Side-chain requirements of a nanobody directed at ribosomal protein uL24

The target is the bacterial large ribosomal subunit protein uL24: MRTMKIKTGDRVEVLAGKDRGKSGKVIQTFPPERRVVVEGLGRLTRHLRARGNQKGQLVTFWRPVDVSNVALLCPKCGKKTRVGAKTLDTGKRVRVCKKCHETI

The starting binder is a nanobody: QVQLQESGGGLVQPGGSLRLSCIASGRIPGDYIDGWFRQVPGKERTFVSGIFSDVGATYYVNSVKGRFTISRDRAKNTVYLQMNSLKPEDTAVYYCAAILLDDDYEYWGQGTQVTVSS

The predicted pose of the binder on its target:
């Protein structure tokens, strides 16, 4: 089973598309679909039409993005990195930054 | 033609709960967001919560975070809004909508009244 290594609360940088190079905090994850929502990125704005006596209105959402299109910004070294894993002596698996090698 | 039908509104005491339902009568094409909006008489309709059609990403206005939960039952073609810890300021007509992402169009329900008072 392939585990998604990006978690809610992580900061990530977008690697492709119109938001390439931008960063933000992951606010939702969808491991089976391998998608994440990054706050402020993937902006989707819809202008809802006027209807009867109700005025039109603008609503904004953030599209989920494929996790393959983001990279972790390591909280220890600050660099854009890939995420490794290791198993502690207790049997617990932890994430490791592949650039600074610290536990994340 | 797709039609949306709300149900589950009513009168409830402060601190109480209600679950709103929105049933779609047909297939909504493409990517869309199911949303809940509410309107107090004399004020503009405001966004409450939404859920993305694809992976189920959810959105909430700050005033309802932690109290309201949006969810979907794909088999029943139904979207729910679970409203807990209701306050008098939650009193409004609640509307569901399906907001198309690939077109400039949205479907709306007729609204259901929610009243929170002692």
């Amino acid at each position: 089973m392939r585990t998604m290594k990006i978690k809610t609360g992580d900061r990530v940088e977008v690697l492709a598309g119109k938001d390439r190079g931008k960063s933000g905090k992951v606010i939702q994850t969808f491991p089976p679909e391998r998608r994440v929502v990054v706050e402020g990125l993937g902006r989707l704005t819809r202008h809802l039409r006027a209807r009867g006596n109700q005025k039109g209105q603008l609503v904004t959402f953030w599209r989920p993005v494929d996790v393959s299109n983001v990279a972790l910004l390591c909280p220890k070294c600050g660099k854009k990195t890939r995420v490794g894993a290791k198993t502690l002596d207790t049997g617990k698996r932890v994430r490791v930054c592949k650039k600074c090698h610290e536990t994340i | 033609q797709v039609q949306l039908q709300e149900s589950g509104g009513g009168l409830v005491q402060p601190g109480g709960s209600l679950r709103l339902s929105c049933i779609a009568s047909g297939r909504i094409p493409g990517d869309y967001i199911d949303g809940w909006f509410r309107q107090v008489p004399g004020k503009e309709r405001t966004f409450v919560s939404g859920i993305f059609s694809d992976v189920g990403a959810t959105y909430y206005v700050n005033s309802v975070k932690g109290r309201f939960t949006i969810s979907r039952d794909r088999a029943k073609n139904t979207v729910y809004l679970q409203m807990n810890s209701l306050k008098p300021e939650d009193t409004a007509v609640y509307y569901c909508a399906a907001i198309l992402l690939d077109d400039d169009y949205e479907y709306w329900g007729q609204g259901t009244q929610v009243t929170v008072s002692s």

The site lies largely on strands, where target F30, L48, V59, F61 and W62 offer hydrophobic surface amid basic side chains, including target R35, R46, R49 and R63. The binder's CDR2 loop meets target F30 and P64, its CDR3 meets target R46, and its framework covers target L48 and V59. Numbering is sequential along each chain rather than by antibody convention, and residues belong to the binder unless labelled as the target's. All structures and binding effects are computed, not measured, and may be mistaken. Each step mutates the working design, the best-ranked sequence so far.

1. V55->D/E106->D ranks lower than the starting design. D55 trades packing against target F30, E33, R35 and P64 for a salt bridge to target R63. D106 loses the salt bridges to target R46 and R49, perhaps because aspartate has a shorter reach, although the pose also shifts.

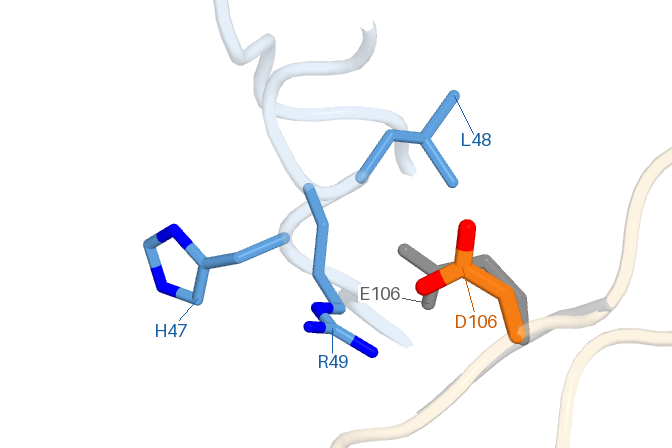
E106->D near target H47, L48 and R49, with the old binder laid onto the new pose (old side chain gray, new orange, target residues blue). In every panel, a dashed line is a polar contact in that particular model; only those that persist from model to model count as bonds in the text.

2. T58->F/L100->I is predicted to impair binding. Both positions keep their backbone hydrogen bonds, but F58 lies against target Q28 where threonine made an additional hydrogen bond. The missing hydroxyl may matter, as may polar contacts lost by the framework.

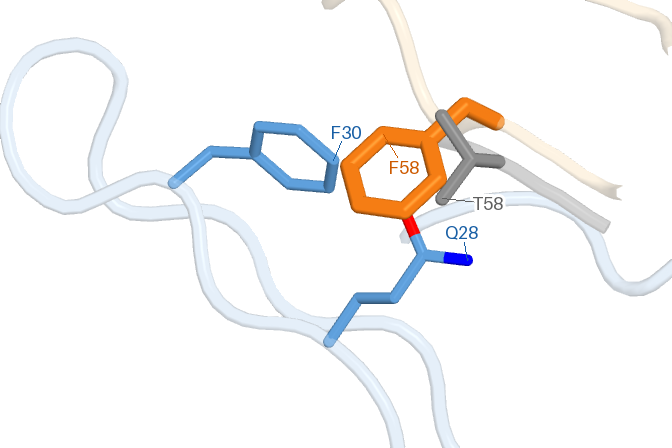
T58->F beside target Q28 and F30.

3. V55->D/L100->P ranks far lower. D55 forms salt bridges with target R35 and R63 but again leaves target F30 and P64, suggesting that charge pairing cannot replace nonpolar contact here. P100 retains the backbone bond to target R46, though proline may constrain the loop.

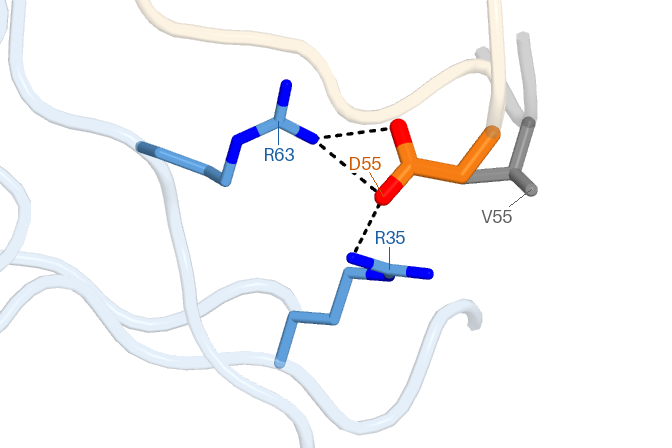
V55->D with target R35 and R63, the old binder superimposed on the new pose.

4. With I33->L/G56->Y, the modelled interface deteriorates sharply. L33 still meets target F61, while Y56 reaches target E33 from a position that only grazed target Q28 and F30. F37 loses contact with target Q57 and V59, so replacing the flexible glycine may disturb how the binder sits.

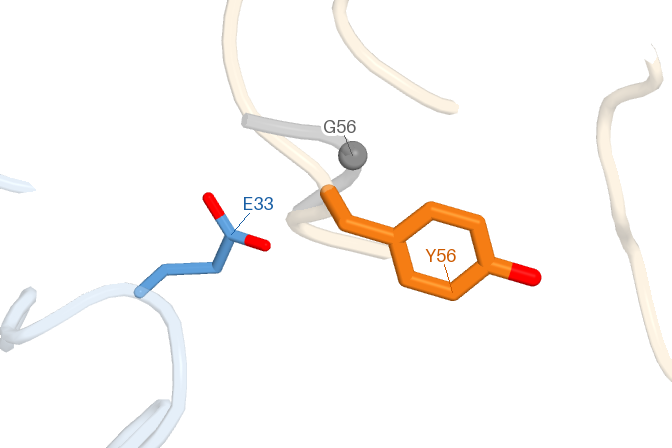
G56->Y near target E33, the old binder superimposed on the new pose.

5. Y59->N/D103->E is predicted to improve binding and becomes the working design. N59 gives up tyrosine's contact with target F61 but still rests on target W62 and hydrogen-bonds to its backbone. F47, F52 and I99 gain contact with target V59, W62 and F61 respectively, possibly because the smaller residue lets them settle closer. E103, like the aspartate, hardly engages target R46, but its contribution cannot be separated.

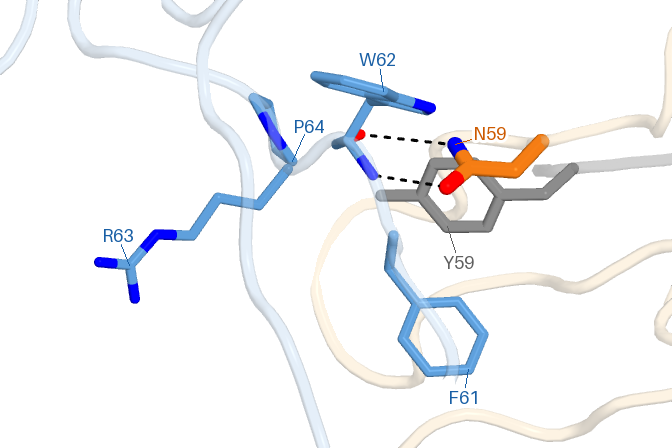
Y59->N alongside target F61, W62, R63 and P64.

6. I33->M/D104->Y ranks lower than the new working design. Methionine preserves the contact with target F61, whereas Y104 forfeits the salt bridge to target R46. Removing an acid from this basic patch is a plausible cause.

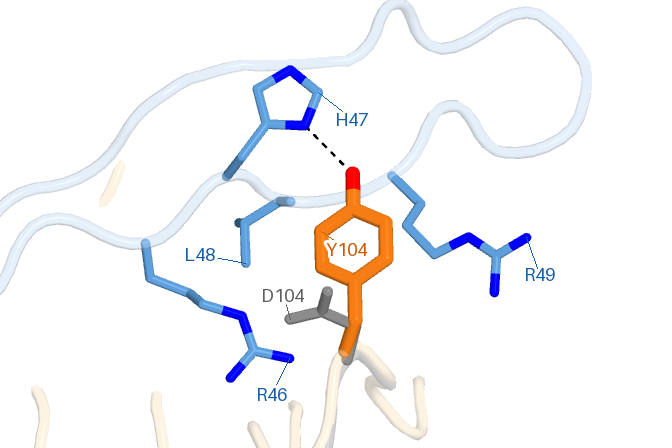
D104->Y near target R46, H47, L48 and R49.

7. G56->E/L101->S is predicted to impair binding greatly. Both positions only skim the target before and after, and R45 loses a hydrogen bond to target Q57. These modest changes do not explain so large an effect.

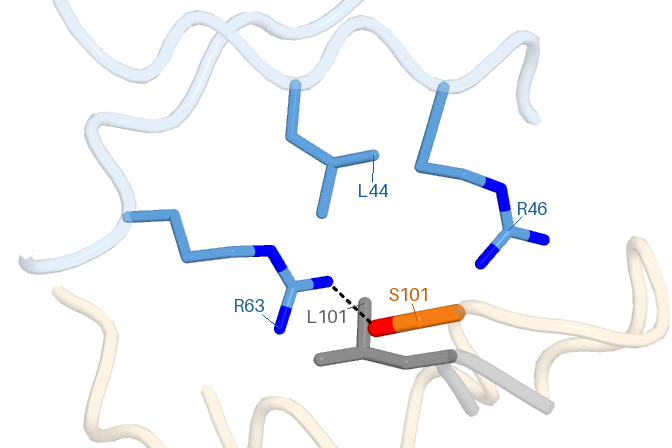
L101->S with target L44, R46 and R63.

8. T58->S/N59->L ranks far lower. S58 keeps only the backbone bond to target Q28. Leucine, whose side chain cannot hydrogen-bond, moves from target W62 to target F61, and F52 loses contact with both. The polar links of CDR2 may therefore help to position its hydrophobic residues.

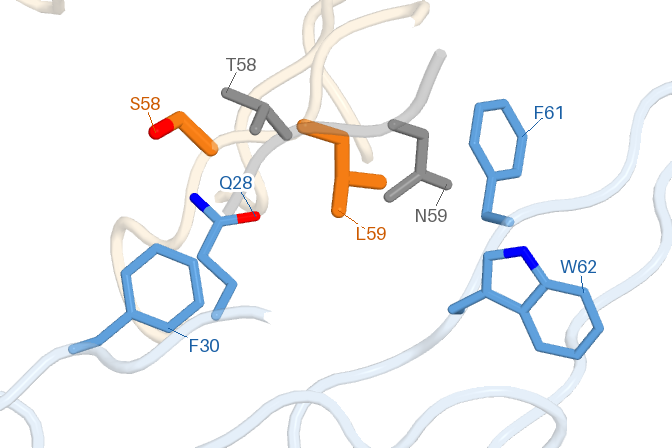
T58->S/N59->L among target Q28, F30, F61 and W62.

9. After F52->I/A57->Y, the modelled interface deteriorates severely. The binder cannot be placed reliably, so its new contacts are unknown. Previously F52 spanned target F61 through P64, and A57 fitted against target F30 and P64. Removing one ring while crowding in another probably spoils this fit.

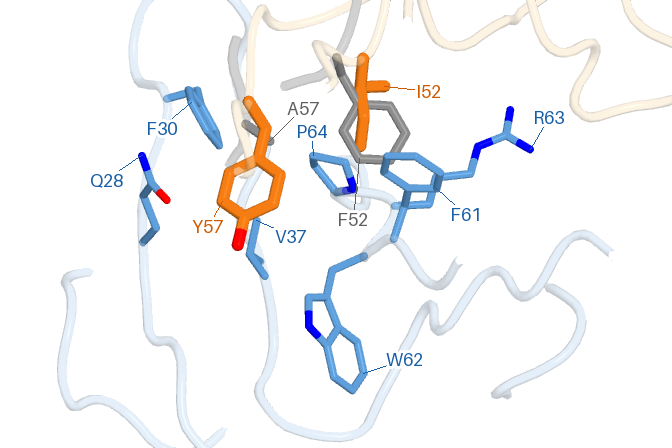
F52->I/A57->Y with target Q28, F30, V37 and F61 through P64.

10. D54->K/L100->K ranks higher, and both mutations join the working design. K54 gives up the salt bridge to target R35 and finds no stable partner, while K100 keeps the backbone bond to target R46. Elsewhere, V55 regains contact with target R35 and D104 adds a salt bridge to target R49. Lysines are an unexpected match for a basic site, and any benefit appears indirect.

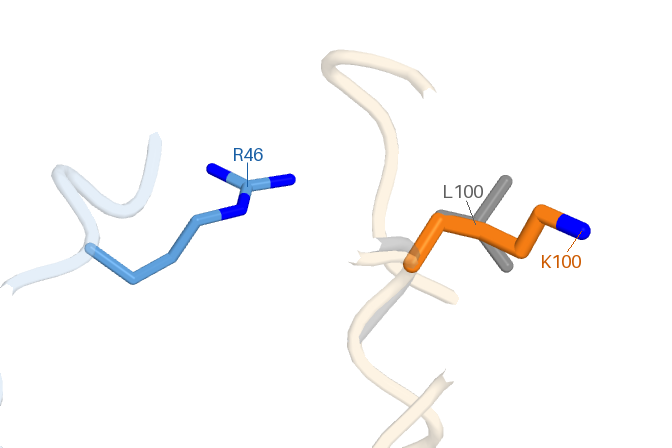
L100->K beside target R46.

11. I33->E/D104->P ranks far below this working design, and no dependable pose emerges. Glutamate puts a charge where isoleucine met target F61, and proline removes the acid that paired with target R46 and R49. Either could account for the decline.

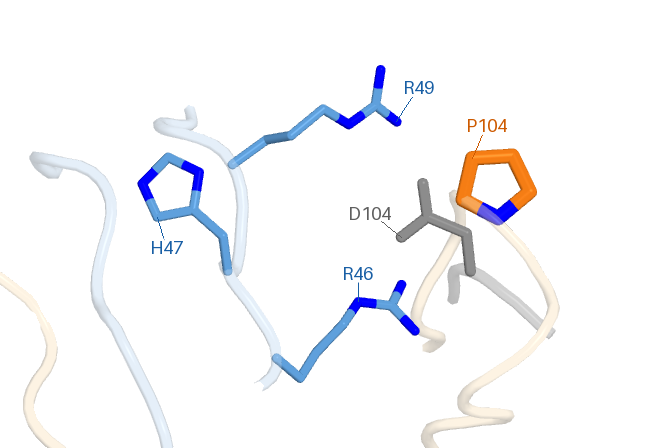
D104->P with target R46, H47 and R49.

12. V55->I/A57->S is predicted to impair binding. Both residues keep their partners, including target F30 and P64, but F52 no longer reaches target P64. This patch may be too snug for an added methyl or hydroxyl group.

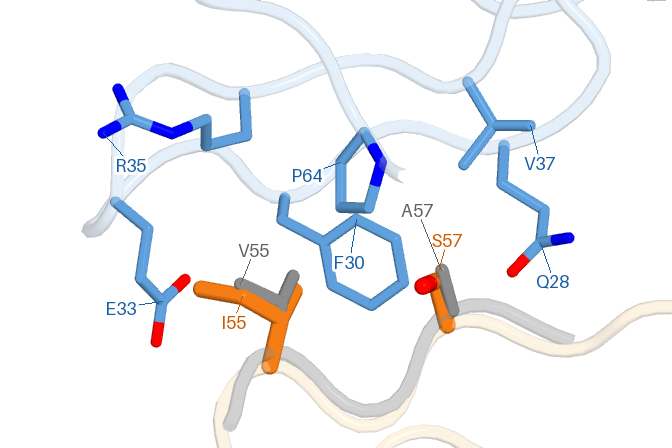
V55->I/A57->S among target Q28, F30, E33, R35, V37 and P64.

13. With I99->F/K100->Q, the modelled interface deteriorates markedly. F99 touches target R46, L48 and F61 as isoleucine did, and Q100 keeps the backbone bond. However, the hydrogen bond from N59 moves from the backbone of target W62 to that of target T60, suggesting that the larger ring may displace other parts of the interface.

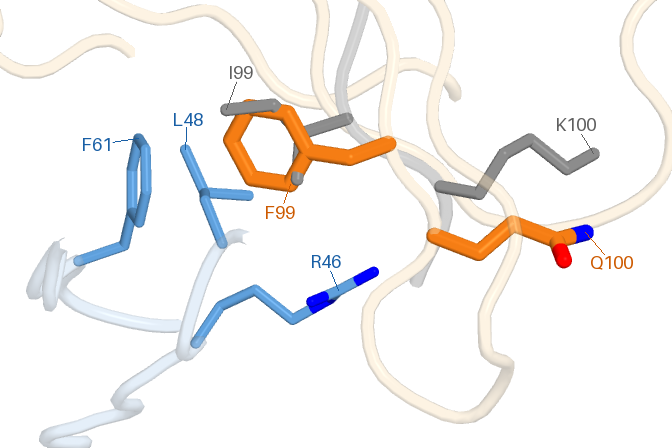
I99->F/K100->Q near target R46, L48 and F61.

14. I33->H/Y105->L ranks far lower, with a pose too uncertain to interpret. Histidine is more polar than the isoleucine that lay against target F61. Y105 bonded to target R46 through the backbone, and its ring may have supported the shape of the loop.

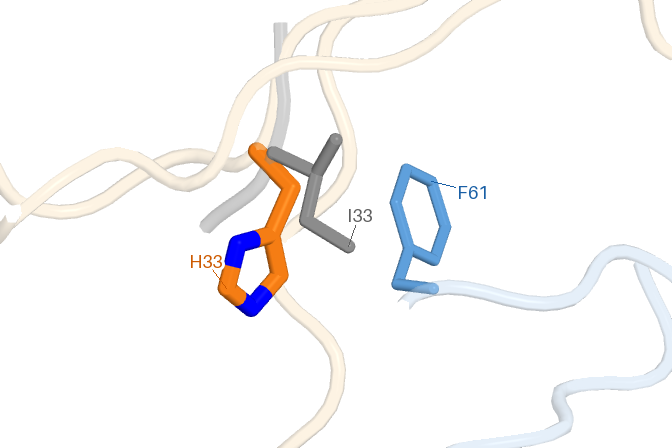
I33->H with target F61.

15. E103->W/E106->F is predicted to impair binding substantially. Position 103, already peripheral, makes no lasting contact as tryptophan. F106 lies along target R46, H47 and L48 but cannot keep glutamate's salt bridge to target R46, and aromatic contact seems a poor substitute.

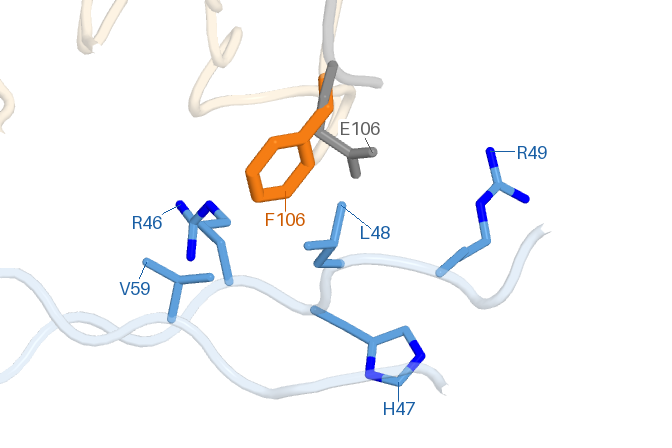
E106->F beside target R46 through R49 and target V59.

16. N59->L/I99->V ranks far lower. Leucine again exchanges the hydrogen bond to target W62 for contact with target F61, which the shorter V99 no longer reaches. F37 and F47 also part from target V59. The resemblance to step 8 implicates L59, although neither step isolates it.

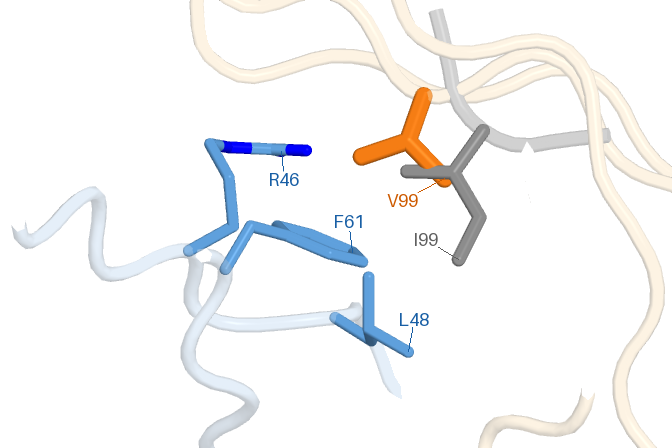
I99->V near target R46, L48 and F61.

17. With G56->S/E106->P, the modelled interface deteriorates greatly. S56 stays at the margin of the site. P106 retains contact with target L48, but the salt bridges from positions 104 and 106 to target R46 both disappear. That loss is a likely cause, though glycine's flexibility may also matter.

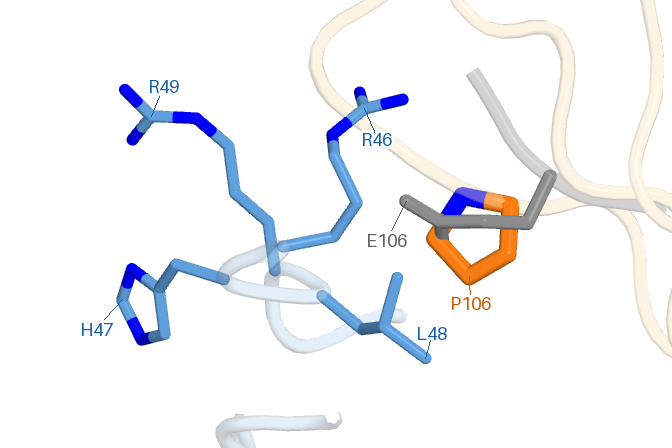
E106->P with target R46, H47, L48 and R49.

The best design overall is that of step 10, which carries D54->K/Y59->N/L100->K/D103->E and ranks far higher than the start, with a confidently predicted interface: QVQLQESGGGLVQPGGSLRLSCIASGRIPGDYIDGWFRQVPGKERTFVSGIFSKVGATNYVNSVKGRFTISRDRAKNTVYLQMNSLKPEDTAVYYCAAIKLDEDYEYWGQGTQVTVSS

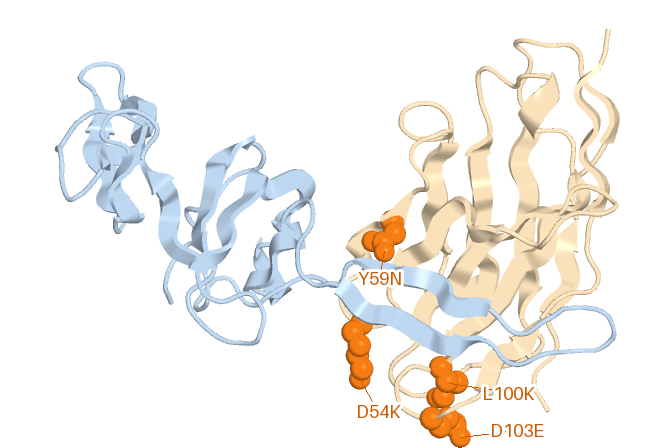
The final complex, with the target pale blue, the binder pale orange and side chains that differ from the start as orange spheres.

The predictions favor a closely fitted hydrophobic surface: I33, F47, F52 and I99 around target F61, F37 and W108 on target L48, and the small V55 and A57 against target F30 and P64. They also favor hydrogen-bonding side chains at positions 58 and 59, for target Q28 and the backbone of target W62. Acids at 104 and 106 suit target R46 and R49, with the longer glutamate preferred at 106, whereas the acid at 54 is dispensable and lysine is accommodated at 54 and 100. Because the mutations come in pairs, each preference is an inference. The changes the predictions disfavor are replacing G56, placing polar residues at 33 or 55, enlarging 57, resizing 52 or 99, putting leucine at 59, and removing the acids that pair with target R46.